Fitting a nanobody to an anti-sigma factor antagonist

A tryptophan stands near the very start of the target, an anti-sigma factor antagonist from Deferribacterales. It leads into a strand of mostly polar residues, and farther along the chain comes a helix rich in charged side chains.

The target sequence is: MWEYKNEGGITTVITPPKSINYDTLEDFRKLVRELAESGCVKAVINMNRTIYIDSSGLGTLVKAAADLRHSGGDLRLAAVSPGITDILRITSLHKVLKVYKDTESALKSYG

The starting nanobody sequence is: DVQLVESGGGLVQPGGSLRLSCAASGRTSNVVMTGWFRQAPGKEREFVVAILLGNRTEDAVSLEGRFTISRDNAKNTVYLQINSLRPEDTAVYYCASGERYTVGRRITPESFDYWGQGTLVTVSS

In silico complex, binder last:
């Protein structure tokens, strides 16, 4: 299940479920729309519990990053597993998505 | 800390309508959810409705859509519109706010960090 909270009143930390796939992505798309509407457009995805992501999940993360960038923010990844890191490199998505060691580092990158 | 103050309670006739207000003050910038609960005499506090970021709402299915939540960000105030009032709606109504939300989990009193004092709604029988 997806969890979120605000940090410092301007940045939202989002925690995905264990698997990011077709069945869980609609909740995430709704959340991104809510963030854009509320003006909380600086997001960190805390991937510390996520062990699986399929191509639909990757595409959705890229689209969300683009949407938030268009609104003056961004979407940045934190605590990505070695397996998912390899997938990002193989697909060249590491060139599009900013990845940080942990949520603290990703939060600092906004400021 | 966040302080919440409810107002607008009172005595109403069955079938009538009432609007409650919840004014928020303090460090409200981290709030992601504001909601309403009610507690009838001798019963536990029960969830009525909540509003999330982006104005998405979650309501208790058993209340048949008679309860509508809205938000005025300029006034830092959340409203509860109660329509088609019934004697069983008689309760103290509480406003609450929380700094975290988990999609798909049931909303309970433990989901909220800050609470108002409550406002009494009495529906005459």
């Amino acid at each position: 299940m997806w969890e979120y909270k605000n940090e410092g009143g301007i940045t939202t930390v989002i925690t995905p479920p264990k698997s990011i796939n077709y069945d869980t992505l609609e909740d995430f798309r709704k959340l991104v729309r809510e963030l854009a509407e509320s003006g909380c457009v600086k997001a960190v995805i805390n991937m510390n519990r996520t062990i699986y992501i399929d191509s639909s999940g990757l595409g959705t993360l890229v689209k969300a990053a683009a949407d938030l960038r268009h609104s003056g923010g961004d979407l940045r990844l934190a605590a990505v597993s070695p397996g998912i890191t390899d997938i990002l490199r193989i697909t060249s998505l590491h060139k599009v998505l900013k990845v940080y060691k942990d949520t603290e580092s990703a939060l600092k990158s906004y400021g | 800390d966040v302080q919440l103050v409810e107002s607008g309670g009172g005595l109403v006739q069955p079938g009538g309508s009432l609007r409650l207000s919840c004014a928020a003050s303090g460090r409200t910038s981290n709030v992601v959810m504001t909601g309403w609960f009610r507690q009838a005499p001798g019963k536990e506090r029960e969830f009525v409705v909540a509003i999330l970021l982006g104005n998405r709402t979650e309501d208790a299915v058993s209340l048949e859509g008679r309860f509508t939540i809205s938000r005025d960000n300029a006034k830092n105030t959340v409203y509860l519109q109660i329509n088609s009032l019934r004697p069983e709606d008689t309760a103290v109504y509480y406003c609450a706010s929380g700094e975290r939300y988990t999609v798909g989990r049931r909303i309970t009193p433990e989901s909220f960090d800050y609470w108002g004092q409550g406002t009494l709604v009495t529906v005459s029988s």

All structures and outcomes here are computed predictions, with none measured by experiment. Residues are numbered sequentially along each chain, not by an antibody scheme. Each variant is made from the running best and compared with it, and every swap is in the binder.

The first variant combines Gly54→Asp in the binding loop CDR2 with Thr102→Asn in CDR3. Neither old residue has assignable contacts, because the starting design cannot be placed reliably on the target. Following these swaps, the binder is predicted to bind more weakly. Its placement stays uncertain, so contacts offer no explanation.

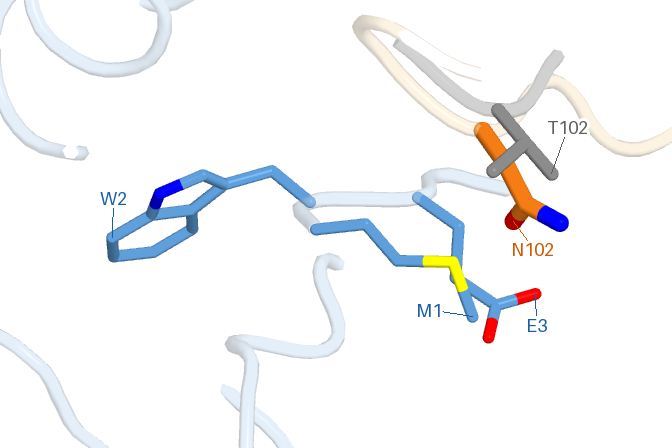
Thr102→Asn is shown with the old side chain in gray, the new one in orange and target Met1, Trp2 and Glu3 in blue. In every panel, a dashed line is a polar contact in that particular model; the text follows the consensus of the predictions, so the two can differ.

Engineered alone into the starting design, Gly54→Asn is predicted to loosen binding. Again no dependable complex emerges, and the start remains the running best.

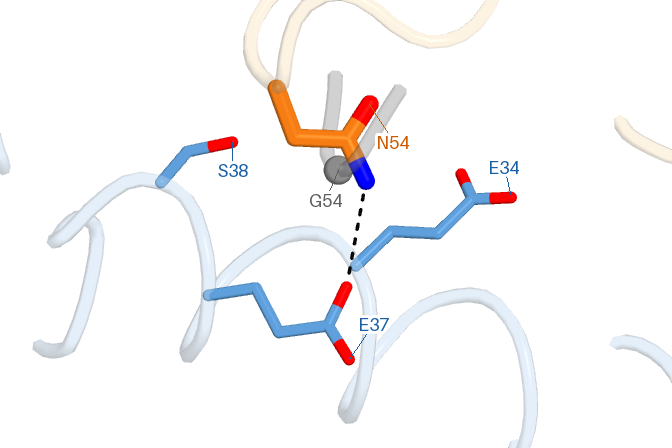
Gly54→Asn is shown with target Glu34, Glu37 and Ser38.

If Gly54→Ser is introduced with Gly104→Asn in CDR3, the computed verdict is improvement. The binder now takes a definite position against the target helix: Ser54 hydrogen-bonds to Glu34 and rests against Glu37 and Ser38, while Asn104 hydrogen-bonds to Asp27 and Lys30. These short polar side chains may anchor both loops, though their shares of the gain cannot be separated. Both are carried forward.

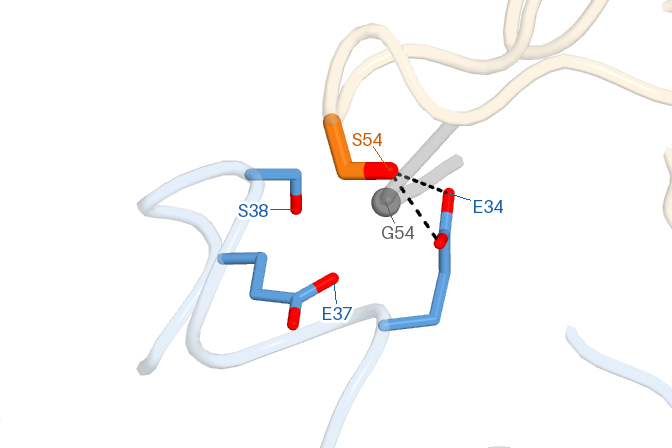
Gly54→Ser is shown with target Glu34, Glu37 and Ser38.

Arg100→Gln and Asn104→Arg, both in CDR3, replace a salt bridge to target Glu3 and the hydrogen bonds to target Asp27 and Lys30. The binder ends up binding worse in the prediction. Gln100 hydrogen-bonds to Glu3 and Arg104 pairs with Asp27, but Ser54 loses its hydrogen bond to target Glu34. The new salt bridge apparently fails to repay the losses.

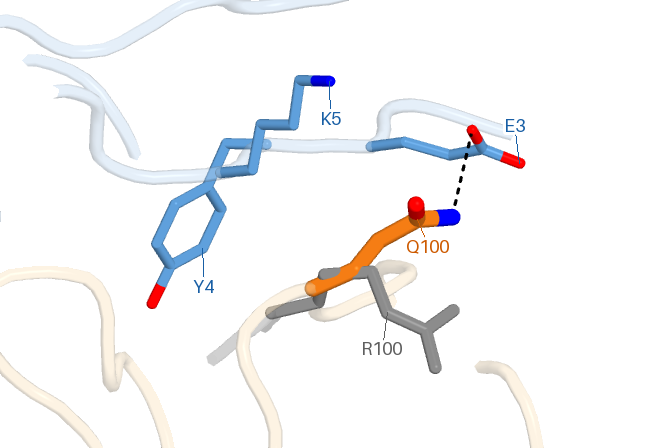
Arg100→Gln is shown with target Glu3, Tyr4 and Lys5.

Leu53→Arg changes a CDR2 residue that lies against target Ser38. The swap appears highly beneficial to predicted binding and is kept. Arg53 still touches Ser38, reaches target Cys40 and hydrogen-bonds to the backbone of target Gly9. Binder Arg56 gains a salt bridge to target Glu37, while Arg100 loses its own to Glu3. Arginine's length and hydrogen-bonding tip probably let it reach a backbone group that leucine cannot use.

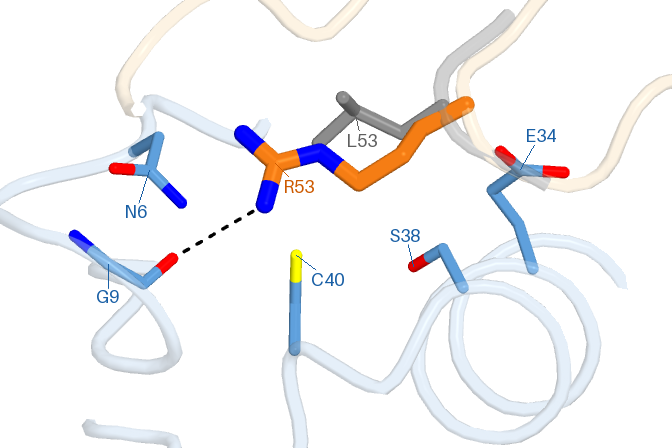
Leu53→Arg is shown with target Gly9, Glu34, Ser38 and Cys40.

Tyr101→Val alters a CDR3 residue that leans on target Tyr4 and pairs with it backbone to backbone. The binder is now expected to bind more readily, and this variant becomes the running best. Val101 keeps both contacts, and a backbone hydrogen bond appears between Arg53 and target Glu34. Valine's preference for extended strands may suit the pairing, which needs no aromatic ring.

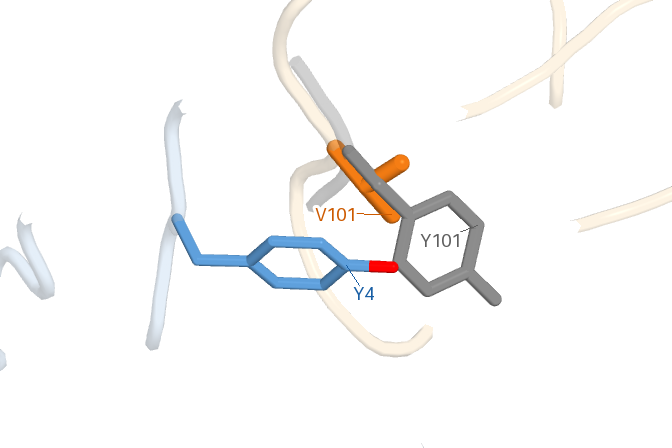
Tyr101→Val is shown with target Tyr4.

The next variant joins Ser54→Arg with Val103→Phe. Ser54 hydrogen-bonds to target Glu34, while Val103 in CDR3 pairs with the backbone of target Trp2 and nestles among Trp2, Asp27 and Leu31. Following these swaps, predicted binding is far weaker, and the binder has no reliable placement. Crowding is plausible, but either larger side chain could be responsible.

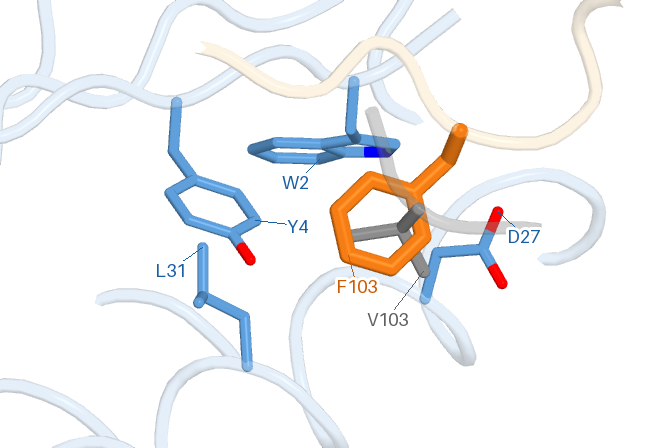
Val103→Phe is shown with target Trp2, Tyr4, Asp27 and Leu31.

Val101→Tyr restores the ring beside target Tyr4, and Thr102→Val replaces a residue that touches target Met1 and hydrogen-bonds to Glu3. Engineered into the running best, the pair loosens modelled binding. Val102 touches both partners without the hydrogen bond, and Arg53 loses its backbone bond to target Glu34. Undoing the earlier gain at position 101 may be explanation enough.

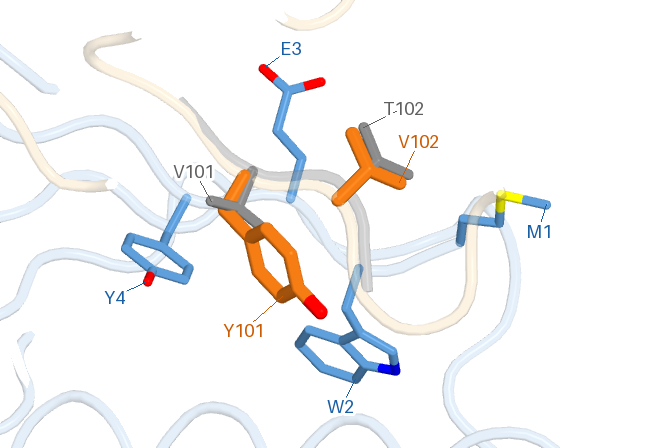
Val101→Tyr and Thr102→Val are shown with target Met1, Trp2, Glu3 and Tyr4.

Ser54→Gln and Val101→Trp enlarge the residues facing target Glu34 and Tyr4, respectively. With both introduced, the computed verdict is severe impairment, and no trustworthy complex remains. Excess bulk would fit earlier results at either position, so neither swap can be singled out.

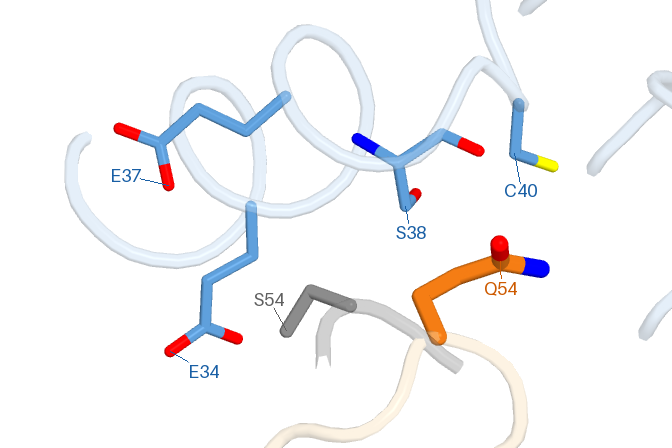
Ser54→Gln is shown with target Glu34, Glu37, Ser38 and Cys40.

Asn30→Arg in CDR1 replaces a hydrogen-bond partner of the target Gly8 backbone, while Leu52→Phe in CDR2 changes a residue resting on target Glu34. The binder is predicted to bind about as well as before, and neither swap is kept. Arg30 bonds to the backbone of target Glu7 but approaches the positive Lys5, and Phe52 only grazes target Tyr4 and Glu34. Gains and losses may cancel.

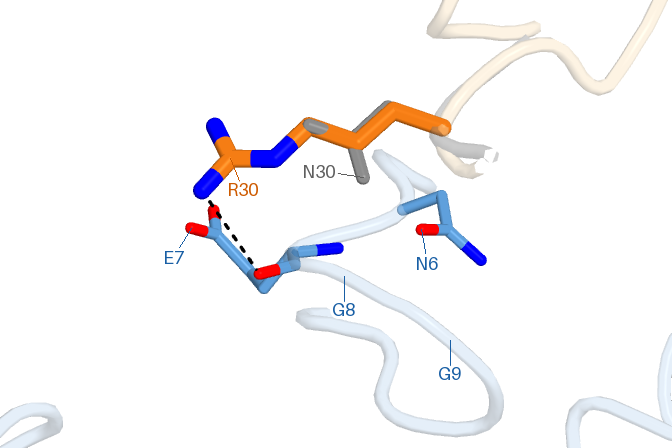
Asn30→Arg is shown with target Asn6, Glu7, Gly8 and Gly9.

Arg100→Ser shortens a side chain lying against target Lys5. It appears inconsequential for predicted binding and is not adopted. Serine also touches Lys5, suggesting that the running best has little need of a charge here.

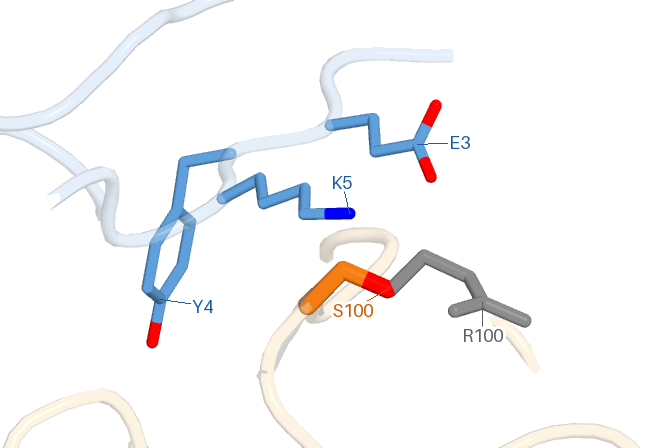
Arg100→Ser is shown with target Glu3, Tyr4 and Lys5.

Arg56→Glu reverses a CDR2 charge that pairs with target Glu37 while sitting close to target Arg33. The binder is now expected to bind less readily. Glu56 puts a negative charge beside Glu37, probably turning attraction into repulsion.

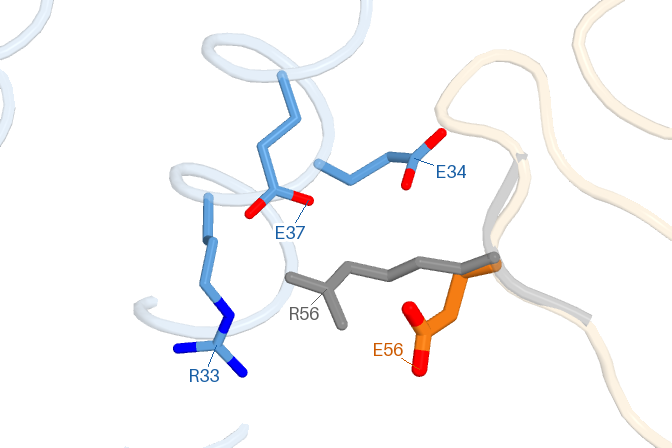
Arg56→Glu is shown with target Arg33, Glu34 and Glu37.

Gly98→Ala adds a methyl group to a CDR3 residue with no persistent target contact. Following the swap, predicted binding is about as strong as before. Alanine likewise stays out of the interface, and the running best keeps glycine.

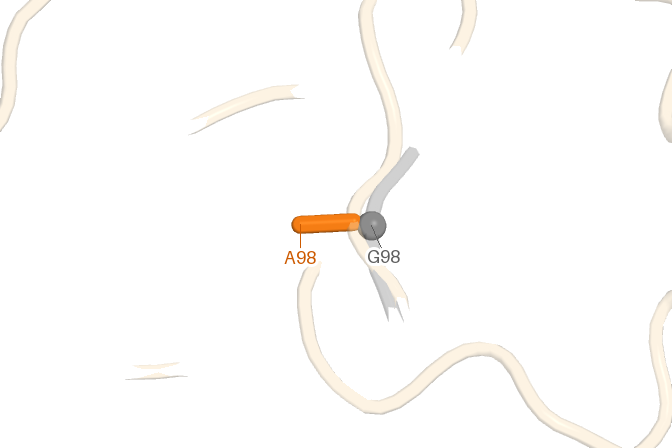
Gly98→Ala is shown with no target residue near enough to draw.

Leu52→Pro changes the leucine that rests on target Glu34. Engineered into the running best, it greatly loosens modelled binding and leaves the binder's position unresolved. Since a variant with phenylalanine tolerates a fainter contact here, the likelier cause is that proline's constrained backbone distorts CDR2.

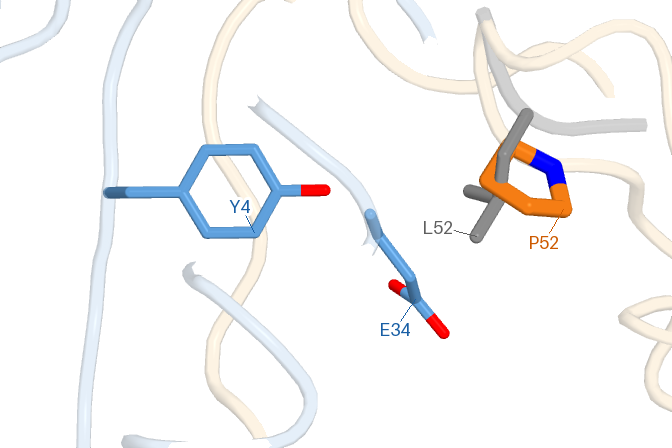
Leu52→Pro is shown with target Tyr4 and Glu34.

Asn30→Thr removes the amide that bonds to the backbone of target Gly8. The computed verdict is essentially no change, and asparagine stays. Thr30 merely brushes target Asn6, Glu7 and Gly8, so that hydrogen bond seems dispensable.

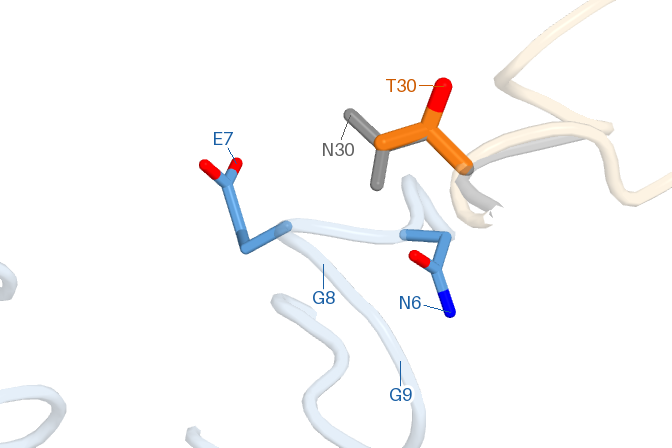
Asn30→Thr is shown with target Asn6, Glu7, Gly8 and Gly9.

As for Thr102→Ile, which removes the hydroxyl bonded to target Glu3, the binder ends up with about the same predicted affinity. Isoleucine lies against target Met1 and Glu3, perhaps making up in packing what it loses in hydrogen bonding. The running best is unchanged.

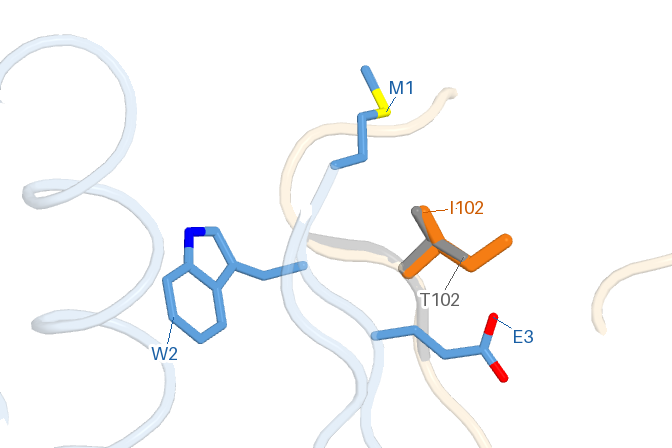
Thr102→Ile is shown with target Met1, Trp2 and Glu3.

Ser54→Asn changes a residue that holds target Glu34 through both side-chain and backbone hydrogen bonds. It appears highly detrimental to predicted binding. Asn54 bonds to target Glu37 instead, and its neighbors Leu52 and Arg53 also lose their contacts with Glu34. This single swap suggests that even a modestly larger side chain unseats CDR2.

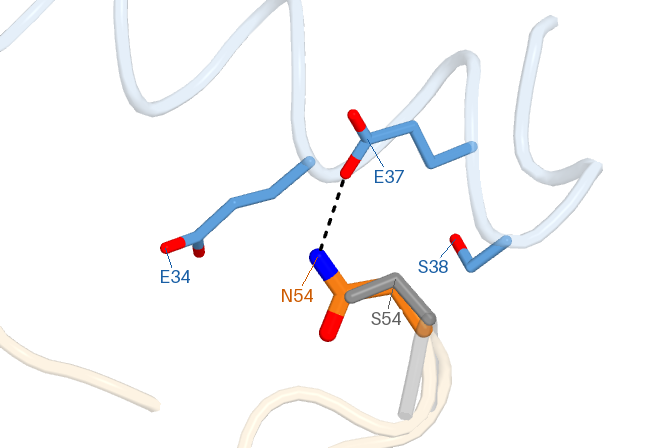
Ser54→Asn is shown with target Glu34, Glu37 and Ser38.

Val32→Asn alters a CDR1 residue touching target Tyr4 and Asn6, and Arg56→Asn removes the salt bridge to target Glu37. With both, the binder is expected to bind much as before, and neither is carried forward. Asn32 hydrogen-bonds to target Asn6, and Asn56 to target Glu34 and Glu37. Neutral hydrogen bonds may substitute for the charge pair, at least in this combination.

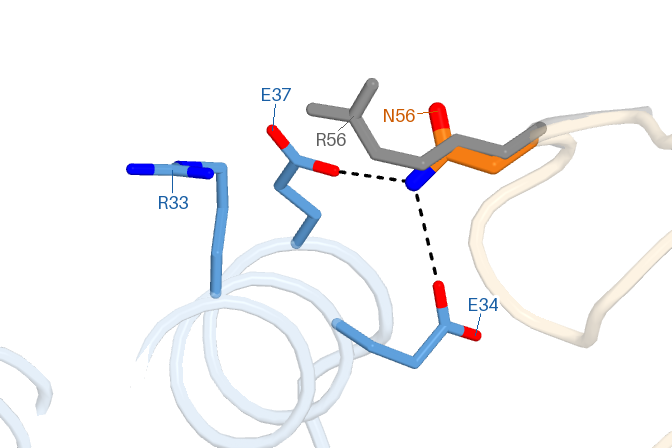
Arg56→Asn is shown with target Arg33, Glu34 and Glu37.

Ser29→Met lengthens a CDR1 residue that only skims target Asn6 and Gly9. Following this swap, the binder is predicted to bind far more weakly. Met29 presses against target Gly8 and Gly9, while Arg53 and Ser54 lose their backbone hydrogen bonds to target Glu34. Added bulk may shift CDR2, though the Arg30 and Phe52 variant loses the same bonds without penalty, so the contacts do not fully explain the drop.

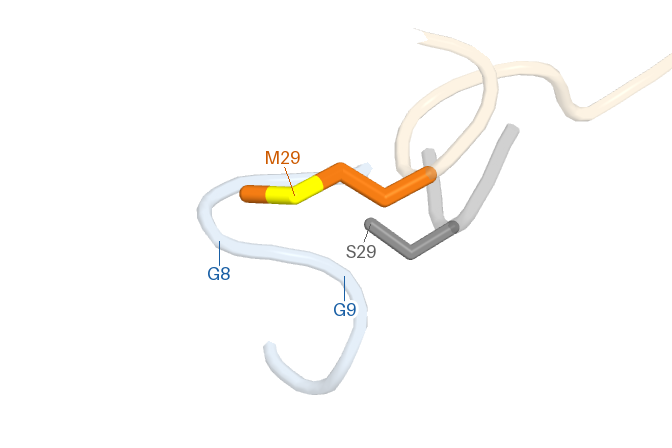
Ser29→Met is shown with target Gly8 and Gly9.

The best design overall carries Leu53→Arg, Gly54→Ser, Tyr101→Val and Gly104→Asn. It has a confidently modelled interface and is predicted to bind far better than the start.

Its sequence is: DVQLVESGGGLVQPGGSLRLSCAASGRTSNVVMTGWFRQAPGKEREFVVAILRSNRTEDAVSLEGRFTISRDNAKNTVYLQINSLRPEDTAVYYCASGERVTVNRRITPESFDYWGQGTLVTVSS

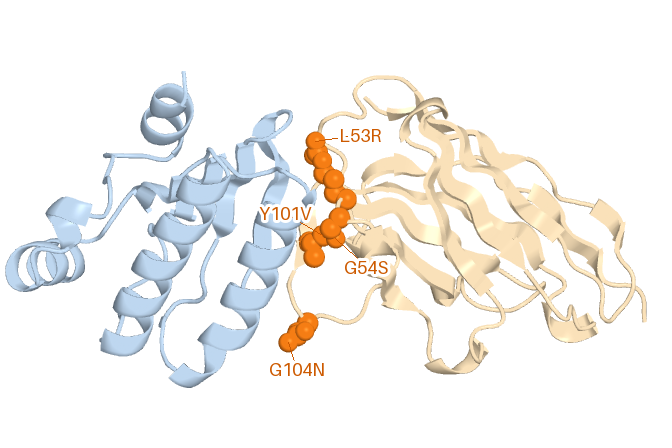
The final complex is shown with the target in pale blue, the binder in pale orange and the side chains that differ from the start as orange spheres.

The predictions favor a binder that holds both the target's opening strand and its helix. In CDR3, Glu99, Val101 and Val103 pair backbone to backbone with target Asn6, Tyr4 and Trp2. Valine is preferred to tyrosine at 101, Val103 also meets target Leu31, and a short polar asparagine at 104 bonds to target Asp27. In CDR2, the favored arrangement is a long hydrogen-bond donor at 53 reaching the target Gly9 backbone, a small serine at 54 bonding to target Glu34, and a positive or perhaps neutral polar residue at 56 facing target Glu37.

Binder positions 30, 98, 100 and 102 each accept a single swap with little predicted effect. The predictions argue against side chains larger than serine at 54, proline at 52, a negative charge at 56 and methionine at 29. Large aromatic residues at 101 and 103 also deserve caution, although tryptophan and phenylalanine appear there only alongside swaps at 54.